Changing a nanobody's interface with a SpoIIAA-like protein

The starting design was a 126-residue nanobody seated against a mostly helical patch of a SpoIIAA-like protein from Pseudomonadota, with all three of its CDR loops in contact.

Target sequence: MSVRFTIDHAARFVHAVAEGVCTLKDLEDYLDQIVVQGAMPYRKLWDCSQAKYQYTDADVMEVGARVSVYANMDPRGPIAIVATSPSTIEASLRFANLGGAKRPVKVFSTEAEARRWLFSQPEN

Starting nanobody: QVQLVESGGGLVQAGDSLRLSCAASGRTSRPLAVGWFRQALGKEREFVAVILWLFGTTYYTDSVKGRFTISRDNAKNTVYLQMNSLKPEDTAVYYCARLVNVPGSDQYDPSSYDYWGQGTQVTVSS

Folding the sequences together gives this model.
Amino acid sequence: MSVRFTIDHAARFVHAVAEGVCTLKDLEDYLDQIVVQGAMPYRKLWDCSQAKYQYTDADVMEVGARVSVYANMDPRGPIAIVATSPSTIEASLRFANLGGAKRPVKVFSTEAEARRWLFSQPEN
Amino acid sequence: QVQLVESGGGLVQAGDSLRLSCAASGRTSRPLAVGWFRQALGKEREFVAVILWLFGTTYYTDSVKGRFTISRDNAKNTVYLQMNSLKPEDTAVYYCARLVNVPGSDQYDPSSYDYWGQGTQVTVSS
Repeated sequence: MSVRFTIDHAARFVHAVAEGVCTLKDLEDYLDQIVVQGAMPYRKLWDCSQAKYQYTDADVMEVGARVSVYANMDPRGPIAIVATSPSTIEASLRFANLGGAKRPVKVFSTEAEARRWLFSQPEN
Repeated sequence: QVQLVESGGGLVQAGDSLRLSCAASGRTSRPLAVGWFRQALGKEREFVAVILWLFGTTYYTDSVKGRFTISRDNAKNTVYLQMNSLKPEDTAVYYCARLVNVPGSDQYDPSSYDYWGQGTQVTVSS
């Protein structure tokens, strides 16, 4: 499994780690869980530092269209992304902006800085 | 407003297969998930299988992995549980459940589900 994640309902926090080749199915599995568990408004920490993505812009657009059907009245929570390579940063930001989402998104080179920023954001 | 009707249960021999159906009718909003649960005599209702609706991701309790398959037919508003290699330990009343409202728990927890069918009996003799 190239994407591992935990959803902490008490803390309203999602921690996801993407390692190796991440497929469209990995993205879909993650989003299925975020939606069914009501974690769309949670703070999200994405560690993408070891990730390579294997899907197209068209795939991302289709996923975004499906997510937008379930886009409810709840605002989407902020995302802190840990990534250093330009290609990984670009791919992670594209995923974070699925379905025209408007929410705080910021990229960091370390998990520590990402966590500090993420928990300084207002709670939804 | 949503009615769930399970069917396909019965008495079978160990090693046989059954296919359960869960048909949804009435005012059918799009669910977040549809699950199968079972309750053996004298036991608590337990998770068997779930299909998440957005992308169709499936999960199974360990004791049925490789033997049971959950699937859906959106055109018929029906979810299926194909049960192969049945064992006497699979004997239970099987319930389908529909998760529509965002829960405060996960999809394995019966309390997360908003609508329940009345159940169908599956009895597996040795």

Residues are numbered sequentially along each chain, not by an antibody scheme. Nothing here was measured: the structures were predicted, and each outcome came from comparing computed interface scores.

In the nanobody's CDR2, L52, L54 and F55 lay against the target's helices, backbone groups from L54 to T57 hydrogen-bonded to target D32, and Y59 bonded to target Q33. From CDR1, R30, P31 and L32 met target Y70. From CDR3, V102, D106 and Q107 reached the target's V36 to G38. Each trial changed the best nanobody so far, called the parent.

Trial 1 made the changes F55→D and Q107→S, and the result was far inferior by the score. F55 had rested against target E28, L31, D32, V63 and R66, while Q107 had hydrogen-bonded to target Q33 and Q37. The variant had no reliable placement. Aspartate would put negative charge beside two acidic residues, and serine may be too short to replace glutamine, but the effects could not be separated.

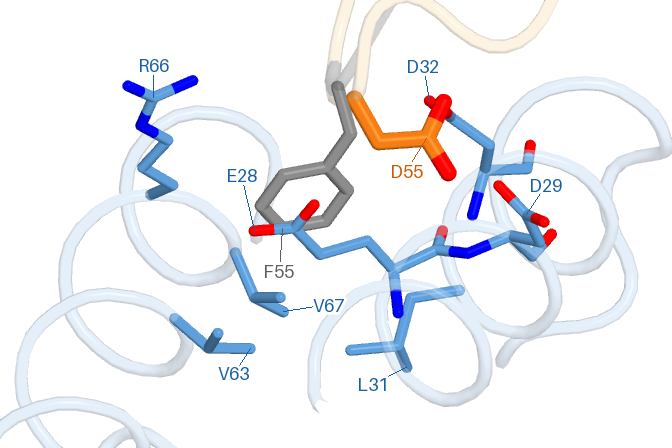
F55→D is laid onto the parent's pose near target E28, L31, D32 and R66, with the old side chain gray, the new one orange and target residues blue. Each close-up shows one of several predicted models, with close polar atoms joined by dashes; only those that persist from model to model count as bonds in the text.

In trial 2, L52→F and L54→Y gave a design that scored as inferior to the parent. L52 had packed against target D32, Q33 and V36, and L54 against target V35, R66, V67 and Y70. With both replaced, the binding position became uncertain. The rings kept much of leucine's hydrophobic character, but one or both may have been too bulky.

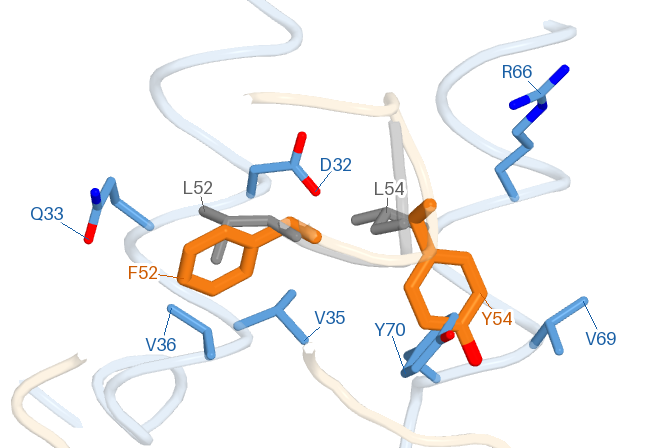
L52→F and L54→Y are laid onto the parent's pose beside target D32, V36, R66 and Y70.

Trial 3 paired L32→I with Q107→Y and was far inferior by the score. The nanobody's L32 had leaned on target Y70, and no dependable new contacts could be read. Isoleucine branches closer to the backbone, which can alter packing, while tyrosine cannot reproduce the amide that Q107 offered target Q33 and Q37. Either could have mattered.

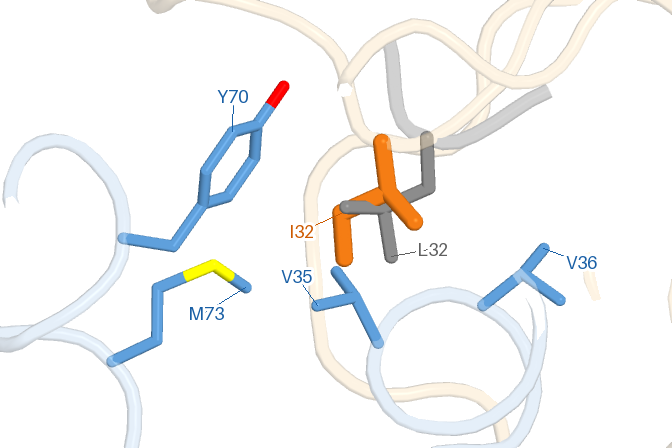
L32→I is shown with target V35, V36, Y70 and M73.

For trial 4, the changes were F55→K and G56→H, and the score marked the pair as far inferior. The parent had set the F55 ring against target L31 and V63 and bonded the G56 backbone to target D32; the variant could not be placed with confidence. Lysine might seem suited to the nearby acids, but any attraction probably failed to offset losing the ring, crowding the glycine site, or both.

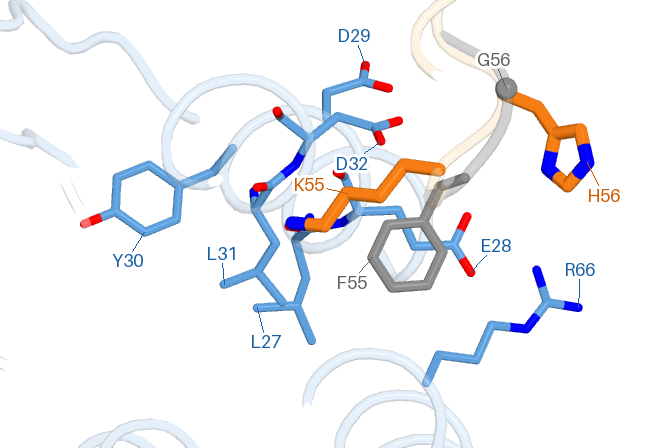
F55→K and G56→H are laid onto the parent's pose near target E28, D29, L31 and D32.

Trial 5 combined P103→Y with Q107→Y, which proved inferior by the score. P103 had only grazed target V36 and Q37, and the new tyrosines produced no trustworthy arrangement. Both designs carrying Q107→Y had now fallen behind, consistent with a useful role for glutamine's hydrogen bonds, although removing proline could also have loosened CDR3.

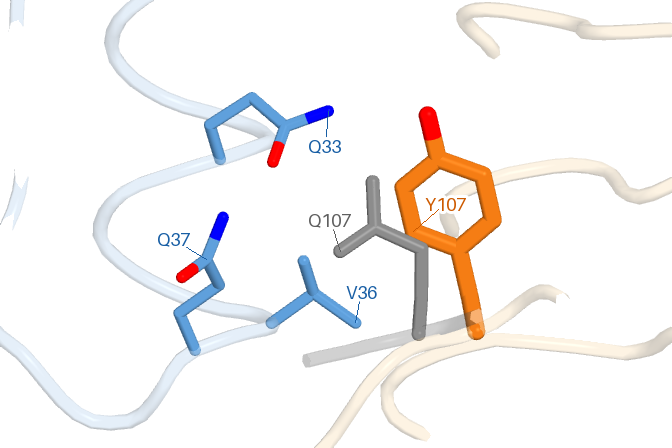
Q107→Y is shown beside target Q33, V36 and Q37.

Trial 6 introduced L54→I and D109→A, and this design was superior by the score. I54 kept the backbone hydrogen bonds to target D32 and R66 and the packing on V35, R66 and Y70, but no longer packed on V67. The nanobody also lost P31's backbone bond to target Y70 and Q107's packing on target V36. Position 109 had no lasting target contact before or after, so the contacts did not explain the gain. Both changes passed into the new parent.

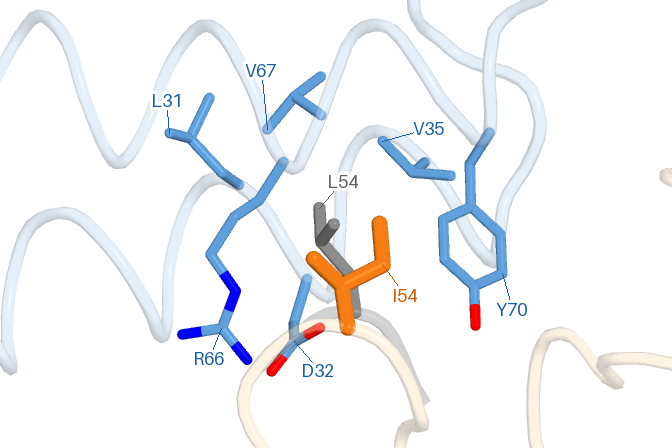
L54→I is shown among target D32, V35, R66, V67 and Y70.

Trial 7 changed only G56→V, leaving the design far inferior by the score. In this parent G56 just brushed target D32, yet with valine the predicted complex became unreliable. Glycine can adopt backbone angles that other residues resist, so it may have shaped the stretch of CDR2 that bonded to D32.

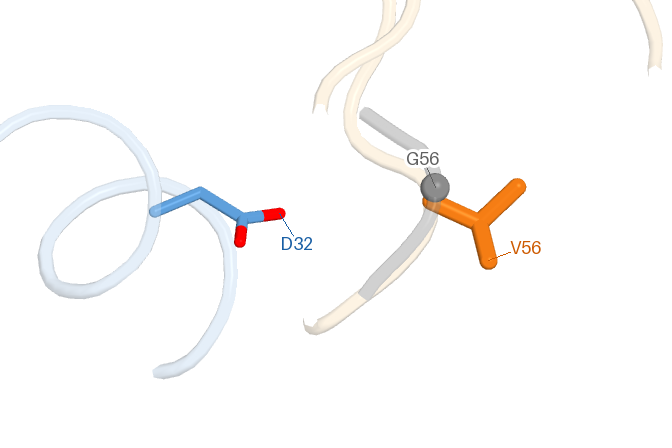
G56→V is shown next to target D32.

With L52→H alone, trial 8 came out far inferior by the score. Leucine had covered target V36 and lain along D32 and Q33, whereas the histidine variant found no convincing position. A polar ring was probably a poor substitute against the nonpolar valine.

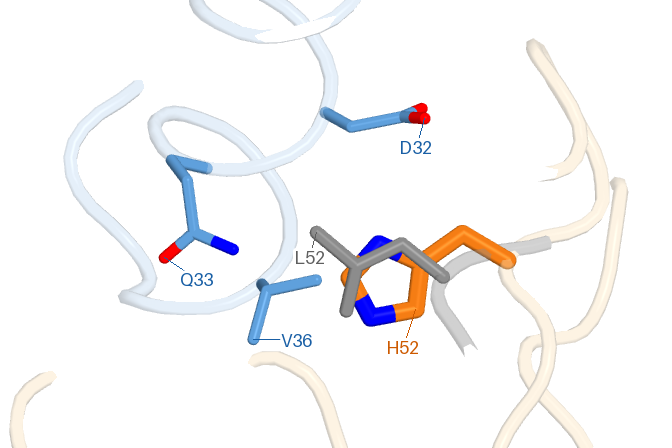
L52→H is shown with target D32, Q33 and V36.

Trial 9 brought together L52→Y and G56→A; by the score, it was far inferior. Neither the packing of position 52 on target V36 nor the light touch of position 56 on target D32 could be confirmed. Tyrosine added bulk and a hydroxyl, and even alanine's methyl group might strain a glycine turn, so the cause remained ambiguous.

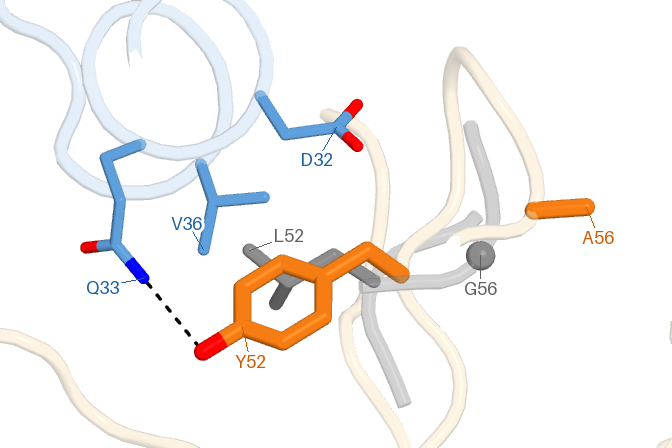
L52→Y and G56→A are shown near target D32, Q33 and V36.

In trial 10, I54→T and P103→I yielded a far inferior score. I54 had nestled against target V35, R66 and Y70, while P103 had no consistent contact. The variant's placement was doubtful. Threonine is smaller and more polar than isoleucine and plausibly filled that site poorly, though the lost proline may have contributed.

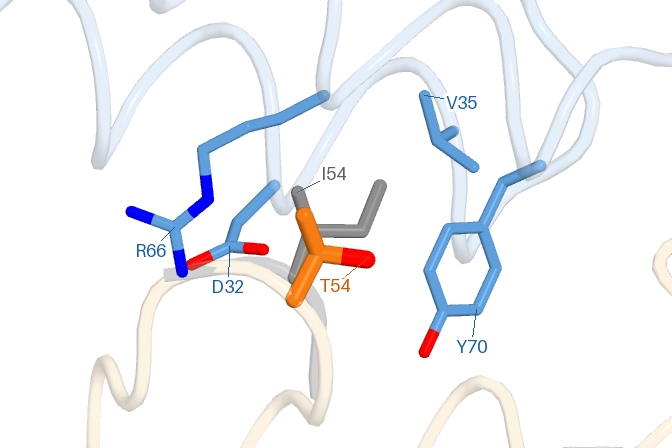
I54→T is laid onto the parent's pose beside target D32, V35, R66 and Y70.

Trial 11, with F55→A and G104→R, was far inferior by the score. F55 had spanned target E28, L31, D32, V63, R66 and V67, whereas G104 had merely skimmed target H9 and Q37. No secure pose emerged. Alanine would leave most of the ring's space empty, a likely cost, although the bulky arginine was not tested separately.

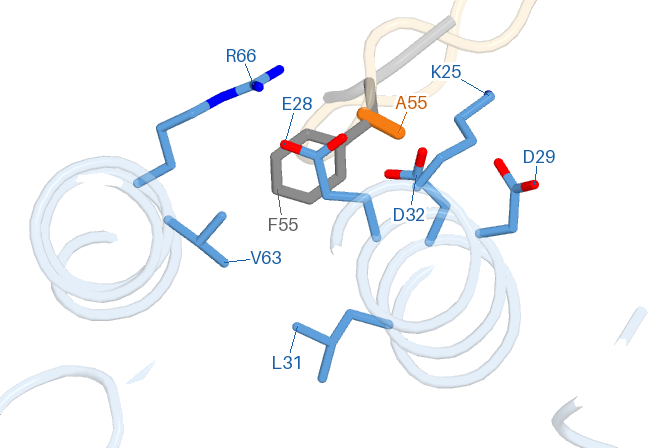
F55→A is shown among target E28, L31, D32, V63 and R66.

The single change G56→L in trial 12 scored as far inferior. Glycine's slight contact with target D32 gave way to an uncertain placement. Leucine lacks valine's branch next to the backbone, so the shared outcome suggested that the position had little tolerance for a side chain.

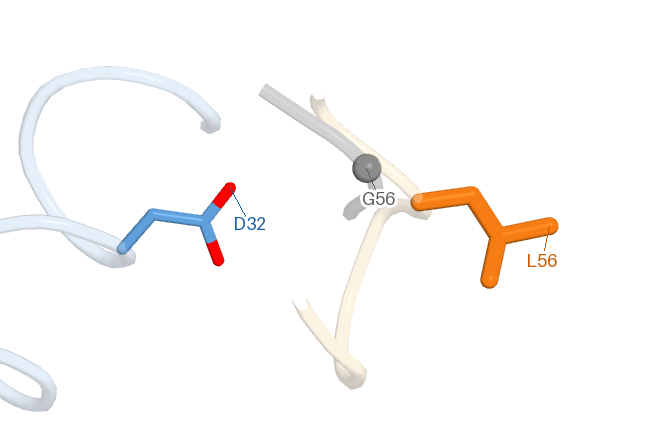
G56→L is shown next to target D32.

Trial 13 tested W53→T, and the score was far inferior to the parent's. W53 had made only glancing contact with target D32 and Y70, which did not explain why the threonine variant lacked a credible pose. Perhaps the large ring supported the loop that presented its neighbors to the target.

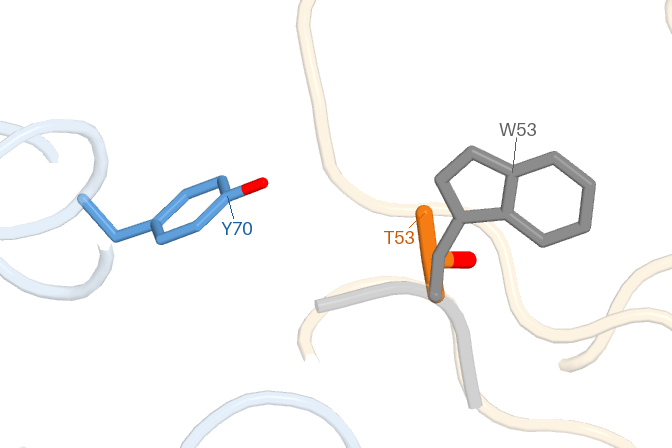
W53→T is shown near target Y70.

L52→K and V102→P made trial 14 far inferior by the score. L52 had packed on target D32, Q33 and V36, and V102 on target G38, but the new residues could not be positioned reliably. Lysine could in principle pair with D32, yet it would bring charge against V36, while proline may have bent CDR3 unfavorably.

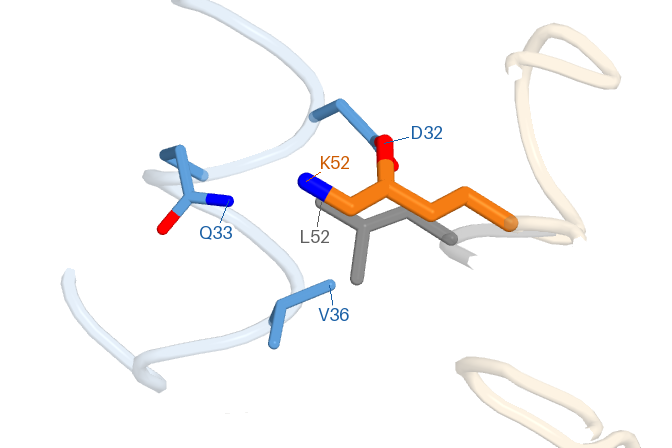
L52→K is shown with target D32, Q33 and V36.

Trial 15 joined L52→Q to G104→L and was judged far inferior by the score. The nanobody took up a different pose, in which neither new residue held a stable target contact. Position 52 had left target D32, Q33 and V36, and position 104 had left H9 and Q37. This fitted a preference for a nonpolar residue at 52, without ruling out harm from L104.

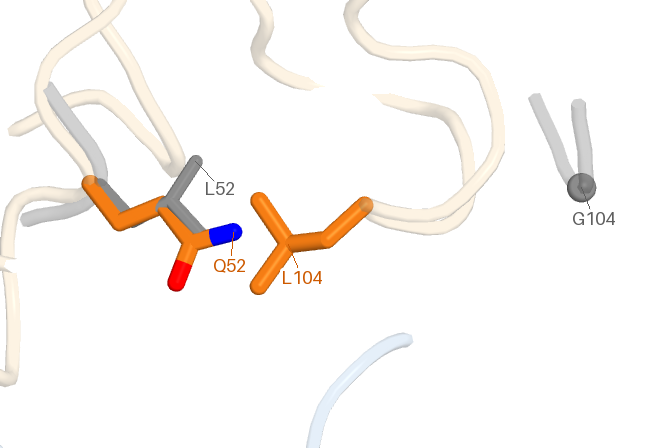
L52→Q and G104→L are shown with the old binder laid onto the new pose, with no target residue close enough to be drawn.

In trial 16, L32→R with L52→F was inferior by the score. The nanobody's L32 had packed on target V36 in this parent. R32 packed on target V35, V36, Y70 and M73, hydrogen-bonded to the V35 backbone and formed a salt bridge with target D74. F52 touched the same residues as leucine had, showing that a nonpolar ring could be accommodated. The nanobody's R30 gained packing on target V69 and P31 regained its bond to Y70, while T57 stopped packing on target D29. These added contacts brought no improvement, perhaps because partly burying arginine carried a cost or phenylalanine fitted less well.

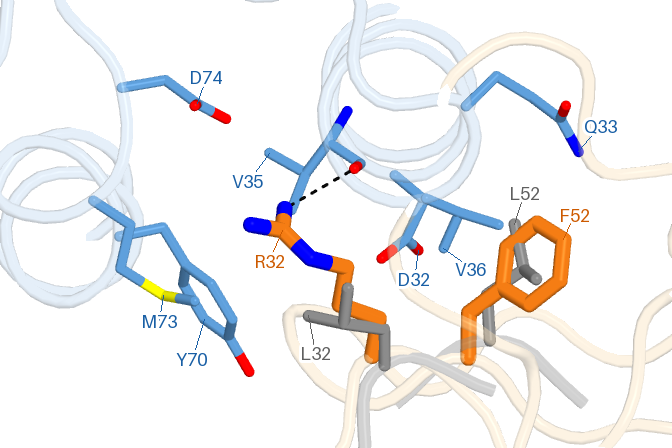
L32→R and L52→F are shown with target D32, V35, V36, Y70 and D74.

Trial 17 made the changes T57→S and D106→N, and the design emerged superior by the score. S57 preserved threonine's hydrogen bonds to target D29 and D32 and its packing on D32, giving up only the packing on D29. Position 106 had no persistent contact in this parent or the variant. Removing its negative charge might have helped near an acidic patch, but neither change could be credited alone. Both were carried forward.

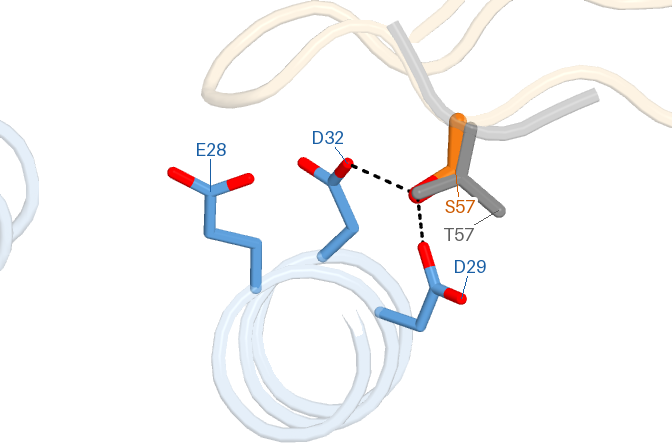
T57→S is shown beside target E28, D29 and D32.

Trial 18 restored the starting residue with I54→L, which was superior by the score and became the parent. Leucine made the same backbone bonds to target D32 and R66 and packed on the same V35, R66 and Y70, so any better fit was too subtle to appear in the contacts. The result hinted that D109→A had supplied the gain in trial 6, although the surrounding sequence had since changed.

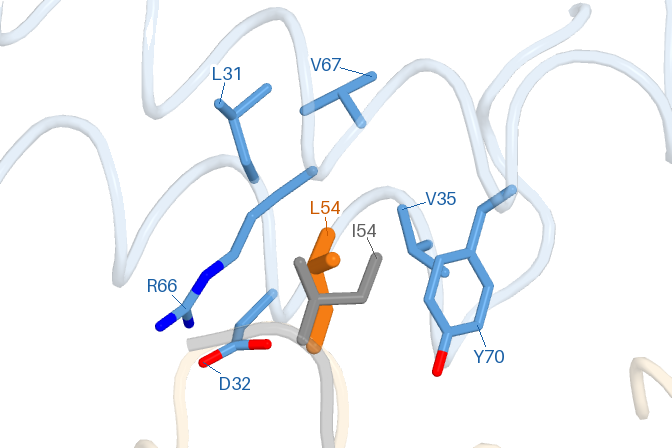
I54→L is shown among target D32, V35, R66, V67 and Y70.

The design from trial 18 was the best overall, far superior to the start by the score and with a confidently predicted interface. It differed from the start by T57→S, D106→N and D109→A.

Final nanobody: QVQLVESGGGLVQAGDSLRLSCAASGRTSRPLAVGWFRQALGKEREFVAVILWLFGSTYYTDSVKGRFTISRDNAKNTVYLQMNSLKPEDTAVYYCARLVNVPGSNQYAPSSYDYWGQGTQVTVSS

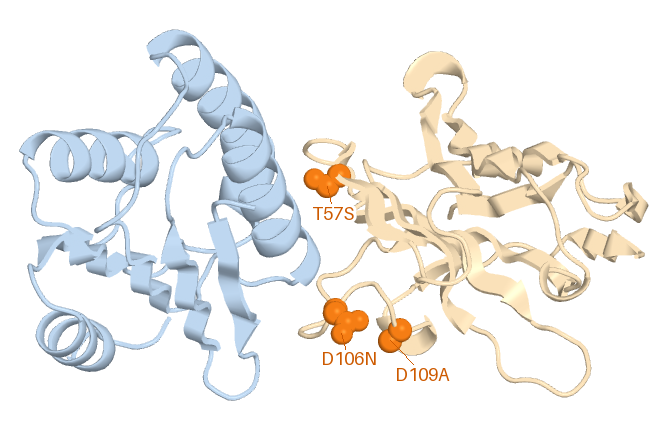
The final complex is shown with the target pale blue, the nanobody pale orange and the side chains that differ from the start as orange spheres.

The predictions favored a binder whose CDR2 combined hydrophobic packing with hydrogen bonds to target D32. That meant leucine at 52 against target V36, leucine at 54 against V35, R66 and Y70, and phenylalanine at 55 over L31, V63 and V67. They also favored tryptophan at 53 and glycine at 56, probably for loop shape, and a small hydroxyl side chain at 57 for target D29 and D32.

Around that core, the preferred design kept R30 and L32 against target Y70, Y59 bonded to Q33, Q107 bonded to Q33 and Q37, V102 against G38, and the S105 backbone bonded to H9. Neutral residues at 106 and 109 accompanied gains, though neither was tested alone. The predictions argued most directly against histidine at 52, threonine at 53, and valine or leucine at 56. Less directly, because the changes came in pairs, they suggested avoiding polar or charged residues at 52, 54 and 55, a small residue at 55, and the loss of glutamine at 107.